# Designing a minibinder against acyl carrier protein

The target was acyl carrier protein from Actinomycetes.

Target sequence: MAQTEQEILAGLAEIINEETGLEPAEVQPEKSFTEDLDIDSLSMMTIVVNAEEKFDVRIPDDDVKNLSTVGDAVSYIKGAQG

Starting binder sequence: MNLEELRRELLRQVEDARRGMASLSAFFDTLRYFATLQGEDIERALRIVSEVLEAARRDPHGSARAVAILRAYRRFLRNLRRRRQ

The predicted pose of the binder on its target:
Amino acid sequence: MAQTEQEILAGLAEIINEETGLEPAEVQPEKSFTEDLDIDSLSMMTIVVNAEEKFDVRIPDDDVKNLSTVGDAVSYIKGAQG
Amino acid sequence: MNLEELRRELLRQVEDARRGMASLSAFFDTLRYFATLQGEDIERALRIVSEVLEAARRDPHGSARAVAILRAYRRFLRNLRRRRQ
Repeated sequence: MAQTEQEILAGLAEIINEETGLEPAEVQPEKSFTEDLDIDSLSMMTIVVNAEEKFDVRIPDDDVKNLSTVGDAVSYIKGAQG
Repeated sequence: MNLEELRRELLRQVEDARRGMASLSAFFDTLRYFATLQGEDIERALRIVSEVLEAARRDPHGSARAVAILRAYRRFLRNLRRRRQ
């Protein structure tokens, strides 16, 4: 099921809020998971698995390392859906 | 992995964490296994995780890392249960 980038971003912001407490408004495409949002490795993996479930995609371990920013994740998910 | 193996696997992960050998890969794989669960199996997994977590919290020689991992599992399963009810 293909979603818009805005729908993916909104869903990802919900996942990040639930996992970390960060307000959805802080979750913007340019933000780095580690440097800007201070997301640790356990939280990152949890976010990835929840995103796989929500968006019905698979994100191999090797590809997770390439998801530096929220925008990277949105683009990956959009491309994987499609 | 399956529910019959879950308790043993969690205890192994607790011991690995105690030794400073916690595996992010094992964490990831375990969450992916949980994501496949439906209905009663979610409840069974949650009960097992909760029991291991409570034992780990009471262990005077326990590991903060092990507790953090088990809490993450419990939260994931609680959220999963809510979404699939």

All structures and outcomes here were computed predictions, and none was tested by experiment.

## Helix 2 and the hydrophobic patch

The first design, F27Y/F28Y, ranked far lower than the starting binder. Both phenylalanines sat in binder helix 2, with F27 against target L42 and M45, and F28 against target M45, V48, V49, D61 and V64. The new hydroxyls found partners, Y27 hydrogen bonding to target T46 and Y28 to target D61. However, position 27 lost M45, position 28 lost V64, and binder I69 came away from target L42. The hydrogen bonds may not have repaid the lost packing, though neither substitution could be blamed alone.

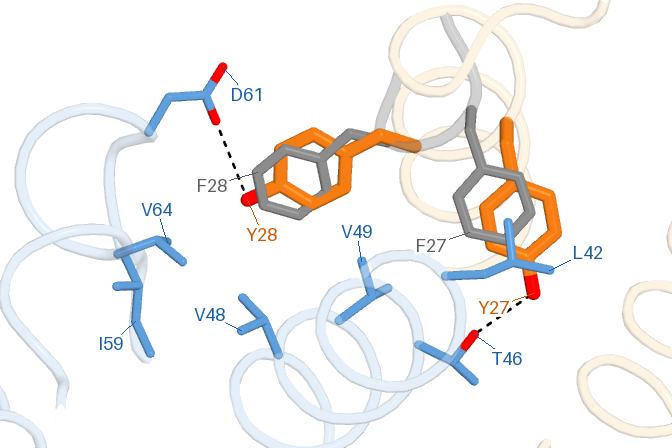
F27Y/F28Y, with old side chains in gray, new ones in orange and target residues, including L42, T46, V49 and D61, in blue. The close-ups each come from a single predicted structure, whose polar contacts are dashed; the text goes by what most predictions agree on, which may be fewer bonds.

L31I also ranked far worse than the starting binder. In helix 2, L31 had rested against target T46 and V49, whereas isoleucine reached only V49. The two side chains are equal in size and both hydrophobic, so shape was the likely cause: isoleucine branches closer to the backbone and fills space differently.

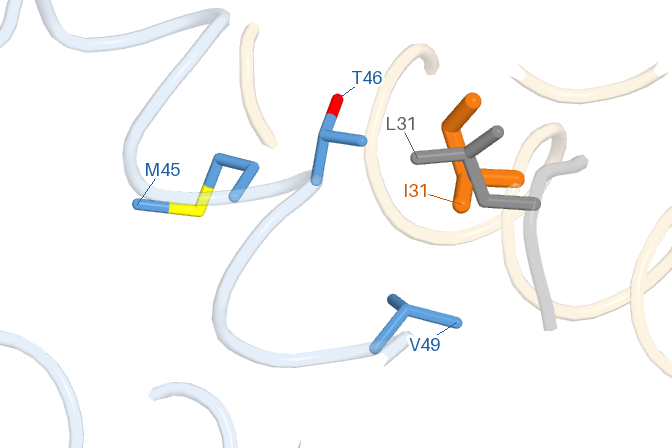
L31I beside target M45, T46 and V49.

## The polar edge and the surface around target M45

In binder helix 4, R75Y/N79Y ranked far lower. R75 had formed a salt bridge with target E19, and N79 had touched and hydrogen bonded to target E18. The new design could not be placed reliably on the target, so its contacts were unknown. Removing a positive charge and adding two bulky rings plausibly suited this acidic edge poorly.

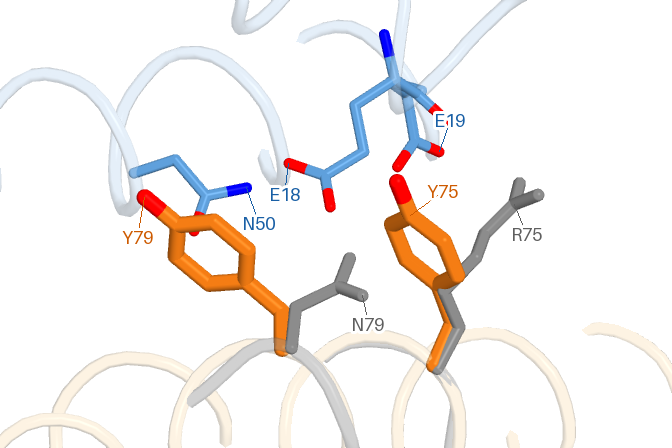
R75Y/N79Y overlaid on the earlier design's pose, near target E18, E19 and N50.

F28L ranked higher and became the parent sequence, the running best on which further substitutions were made and judged. Where phenylalanine had spread across target M45, V48, V49, D61 and V64, leucine touched only M45. Losing contacts did not explain the gain, although a smaller aliphatic side chain may have let helix 2 settle more comfortably.

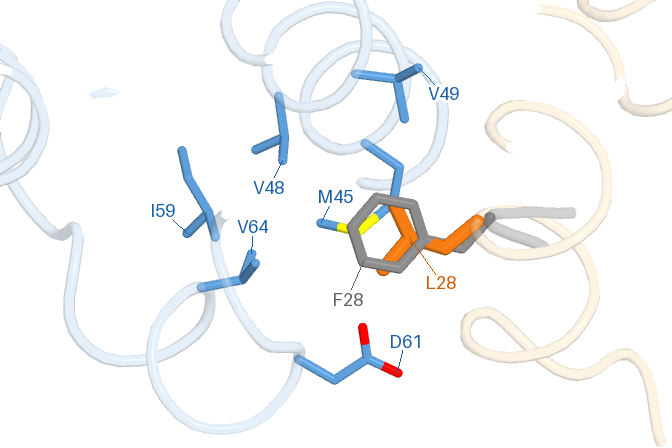
F28L among target M45, V48, V49, D61 and V64.

With R83T, the design ranked far worse than its new parent sequence. In that parent, R83 of helix 4 donated a hydrogen bond to target N50. The threonine design gave no dependable binding arrangement, perhaps because a short, neutral side chain could not span the same gap.

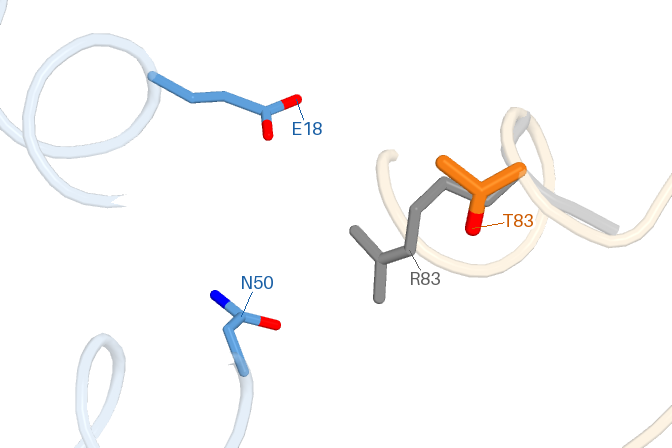
R83T superimposed on the earlier design's pose, with target E18 and N50.

The helix 2 substitution L24Y ranked lower. Leucine had lain against target S41, while tyrosine lay against target M45 instead. Binder F27 and L28 already covered M45, so the ring may have traded a distinct contact for a redundant one.

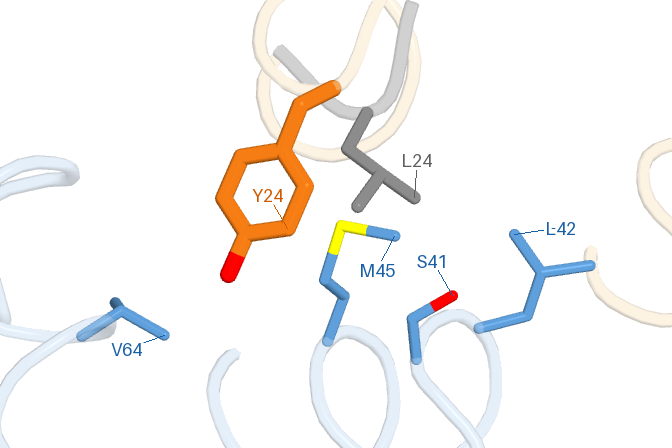
L24Y near target S41, L42, M45 and V64.

R83S ranked far lower than the parent sequence. It removed the arginine that hydrogen bonded to target N50, and the binder's position again became uncertain. Together with R83T, this suggested that a small hydroxyl side chain could not replace arginine's reach, its charge, or both.

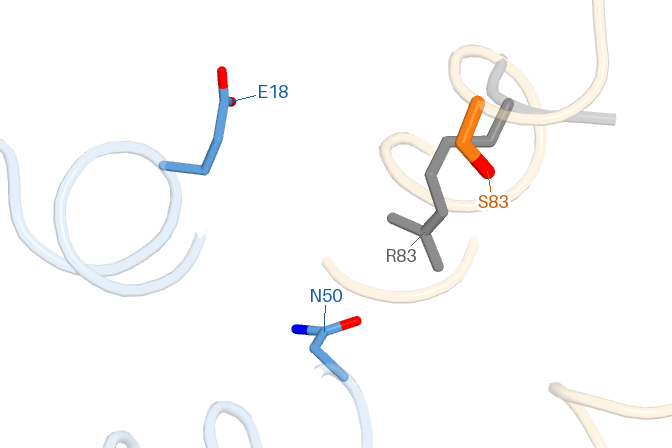
R83S with target E18 and N50.

## Along the target helix from L42 to E53

F27Y/A35R, both in helix 2, ranked worse. Y27 kept the contacts with target L42 and M45 and added a hydrogen bond to target T46. A35 had only grazed target V49 and E53, whereas R35 leaned on E53 and formed a salt bridge with target E52. Binder S25 also gained a hydrogen bond to target D61. Against this, binder R32 lost its packing with target V49, binder F76 left target N50, and the salt bridge from binder R82 to target E18 broke. Those losses may have outweighed the gains, but each substitution's share was unresolved.

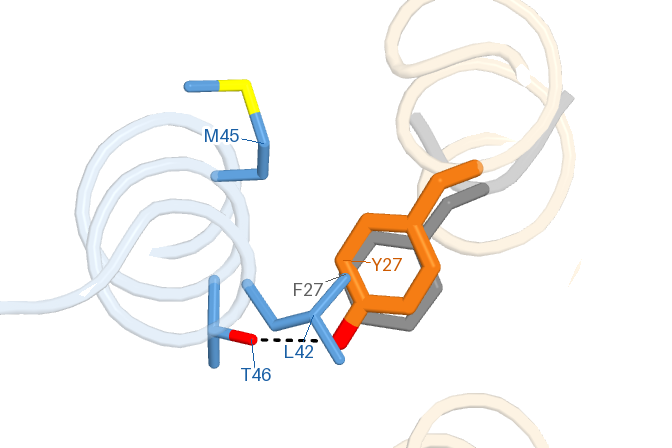
F27Y against target L42, M45 and T46.

The F76R design ranked far lower. From helix 4, F76 had covered target V49 and N50, and with arginine there was no trustworthy model of the complex. A long, charged side chain was probably hard to accommodate next to the nonpolar V49.

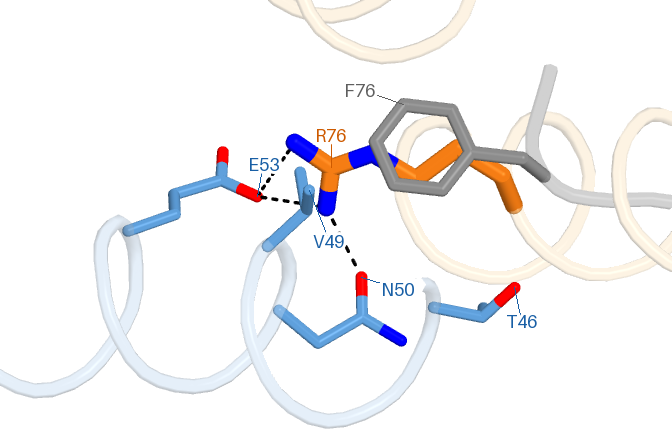
F76R near target T46, V49, N50 and E53.

F76L ranked far worse as well. Leucine held on to target V49 but not N50, and binder R83 lost its hydrogen bond to N50 too. Binder R32 also slipped off V49. In exchange, binder L80 reached target E53, and binder D29 no longer sat near the like charge of target D61. Hydrophobicity alone seemed insufficient here, and the lost contacts with N50 offered a possible reason.

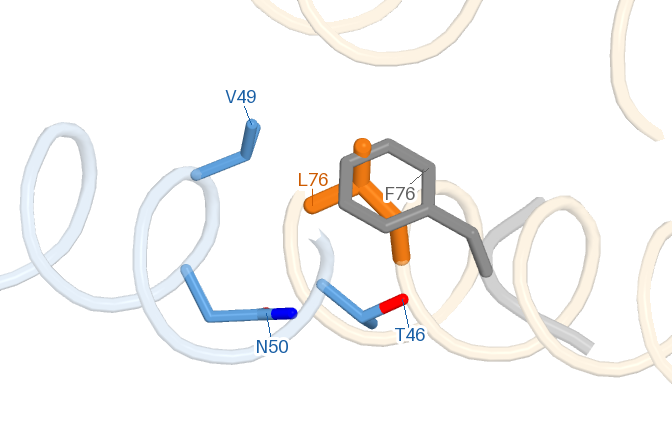
F76L beside target T46, V49 and N50.

Combining L28W/F76L gave a design that ranked far lower than the parent sequence. Tryptophan extended position 28 from target M45 alone to V48, V49, D61 and V64 as well, while L76 only brushed target V49 and N50. Binder L24 and L31 gained contact with M45 but left target S41 and T46, respectively, and binder L80 met target E53. Since F76L had already fared poorly alone, the result showed only that tryptophan's broader packing did not rescue it.

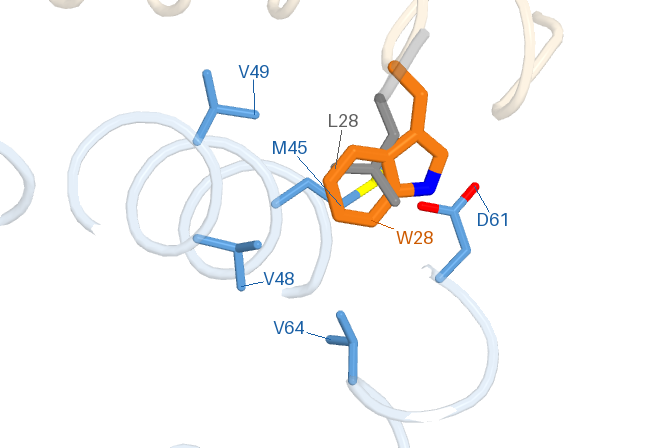
L28W among target M45, V48, V49, D61 and V64.

A68Y/F76E, both in helix 4, ranked far worse. A68 had made only glancing contact with target L42, and F76 had lain over target V49 and N50. No reliable placement emerged for the new design. Glutamate may have been unwelcome beside a valine on an already acidic target, and tyrosine may have crowded L42, but these effects could not be separated.

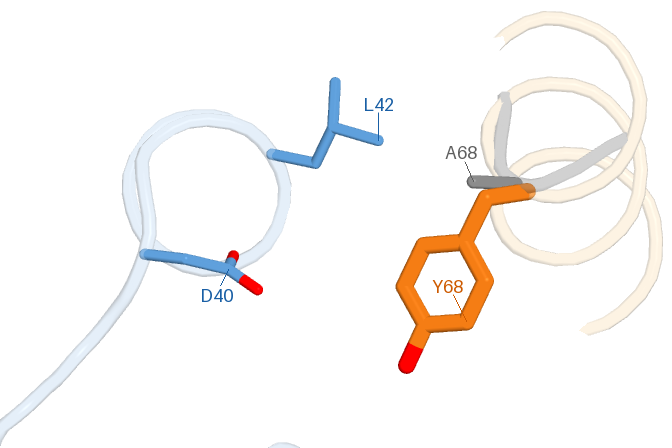
A68Y laid over the earlier design's pose, with target D40 and L42.

## Target V49 and its polar surroundings

With R32Y in helix 2, the design ranked far lower. R32 had formed salt bridges with target E52 and D61 and a hydrogen bond to the backbone of target I59. It had also packed against target V49 and, despite their shared charge, R58. Tyrosine made no consistent contact, and the binder shifted. Binder L31 left target T46 and V49, binder L24 picked up target L42 and M45, binder F27 reached T46, and binder D29 moved away from D61. The arginine's polar network therefore appeared to hold helix 2 in register.

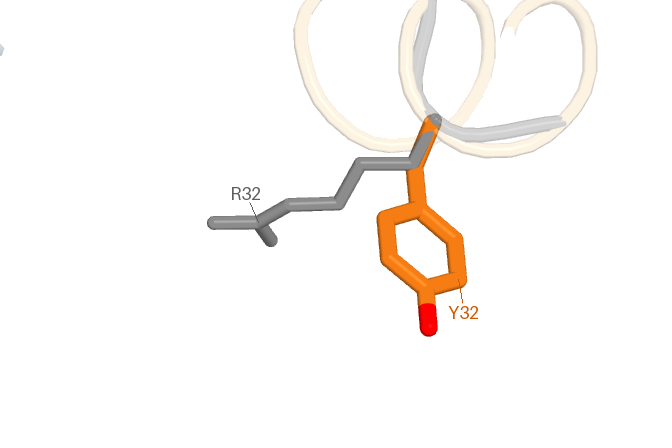
R32Y with the old binder overlaid on the new pose, where no target residue was near enough to draw.

L28M/R65E ranked better, and both substitutions passed into the parent sequence. Methionine kept leucine's contact with target M45 and added V48 and V49. In helix 4, R65 had touched target L42, whereas E65 had no lasting partner on the target. Binder S25 gained a hydrogen bond to target D61. A flexible, unbranched side chain may have filled the patch without the bulk of a ring, but neither substitution was tried alone, so the gain belonged to the pair.

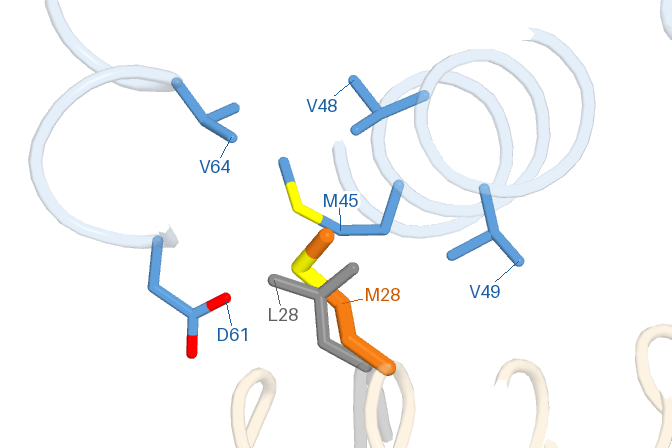
L28M facing target M45, V48, V49, D61 and V64.

I69L/F76Q ranked about level with this parent sequence and was not carried forward. I69 had packed against target L42, which L69 scarcely reached. Q76 exchanged phenylalanine's packing on target V49 and N50 for a hydrogen bond to N50. Meanwhile, binder R83 lost its own bond to N50, and binder L24 gained contact with target M45. Glutamine may have been tolerated because it engaged N50 without adding a charge, although the second substitution and the changed parent limited comparison with the earlier designs at position 76.

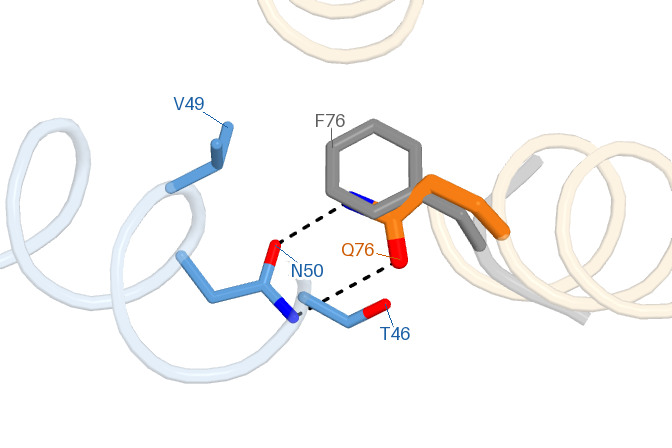
F76Q next to target T46, V49 and N50.

A35M ranked higher and was kept. Alanine had hardly reached target E53 from helix 2, but methionine packed against both V49 and E53, while binder F76 gave up its contact with target N50. The longer side chain probably filled spare room between the valine and the nonpolar stem of the glutamate.

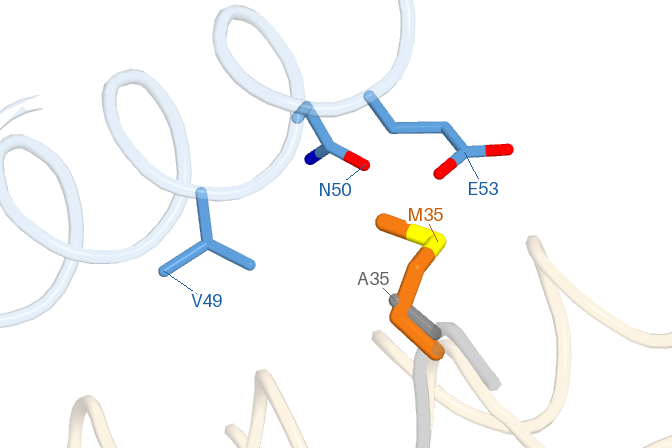
A35M beside target V49, N50 and E53.

## The whole interface

The best design carried F28M/A35M/R65E relative to the starting binder, with position 28 having passed through leucine. It ranked far higher than the start, and its interface was predicted with confidence.

Final binder sequence: MNLEELRRELLRQVEDARRGMASLSAFMDTLRYFMTLQGEDIERALRIVSEVLEAARRDPHGSAEAVAILRAYRRFLRNLRRRRQ

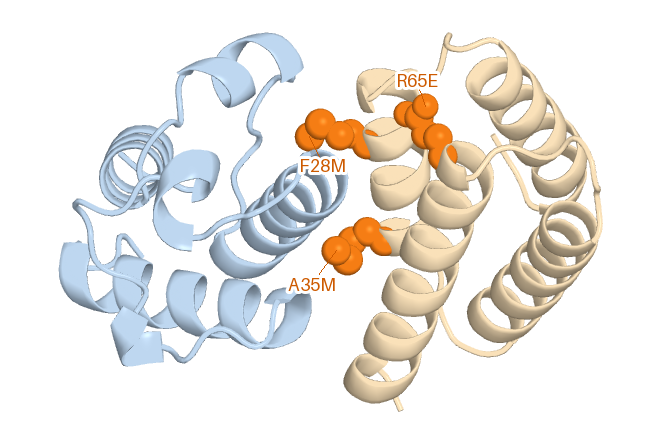
The final complex, with the target in pale blue, the binder in pale orange and side chains that differed from the start as orange spheres.

The predictions favored a hydrophobic face on binder helix 2, formed by L24, F27, M28, L31 and M35, over the target helix that carried L42, M45 and V49. Leucine was preferred to tyrosine at 24 and to isoleucine at 31. Position 28 did best with leucine or, alongside R65E, methionine, and position 35 did better with methionine than alanine. Both designs with tyrosine at 27 ranked lower, though each carried another substitution.

Around this core, the predictions favored arginines facing the target's acidic residues. Binder R32 paired with target E52 and D61, while on helix 4, R75 paired with target E19, R82 and R83 with target E18, and R84 with target E53. Single substitutions supported the need for R32 and R83 most directly. Binder I69 covered target L42, and position 76 suited phenylalanine, with glutamine tolerated alongside I69L. Keeping target N50 engaged, from binder position 76 or 83, appeared useful.

The changes to avoid, by these predictions, were replacing binder R32, shortening R83, putting tyrosines at both 75 and 79, and placing leucine or a charged residue at 76. Extra hydrogen bonds or broader packing did not by themselves raise a design's rank, especially when existing contacts were lost in exchange.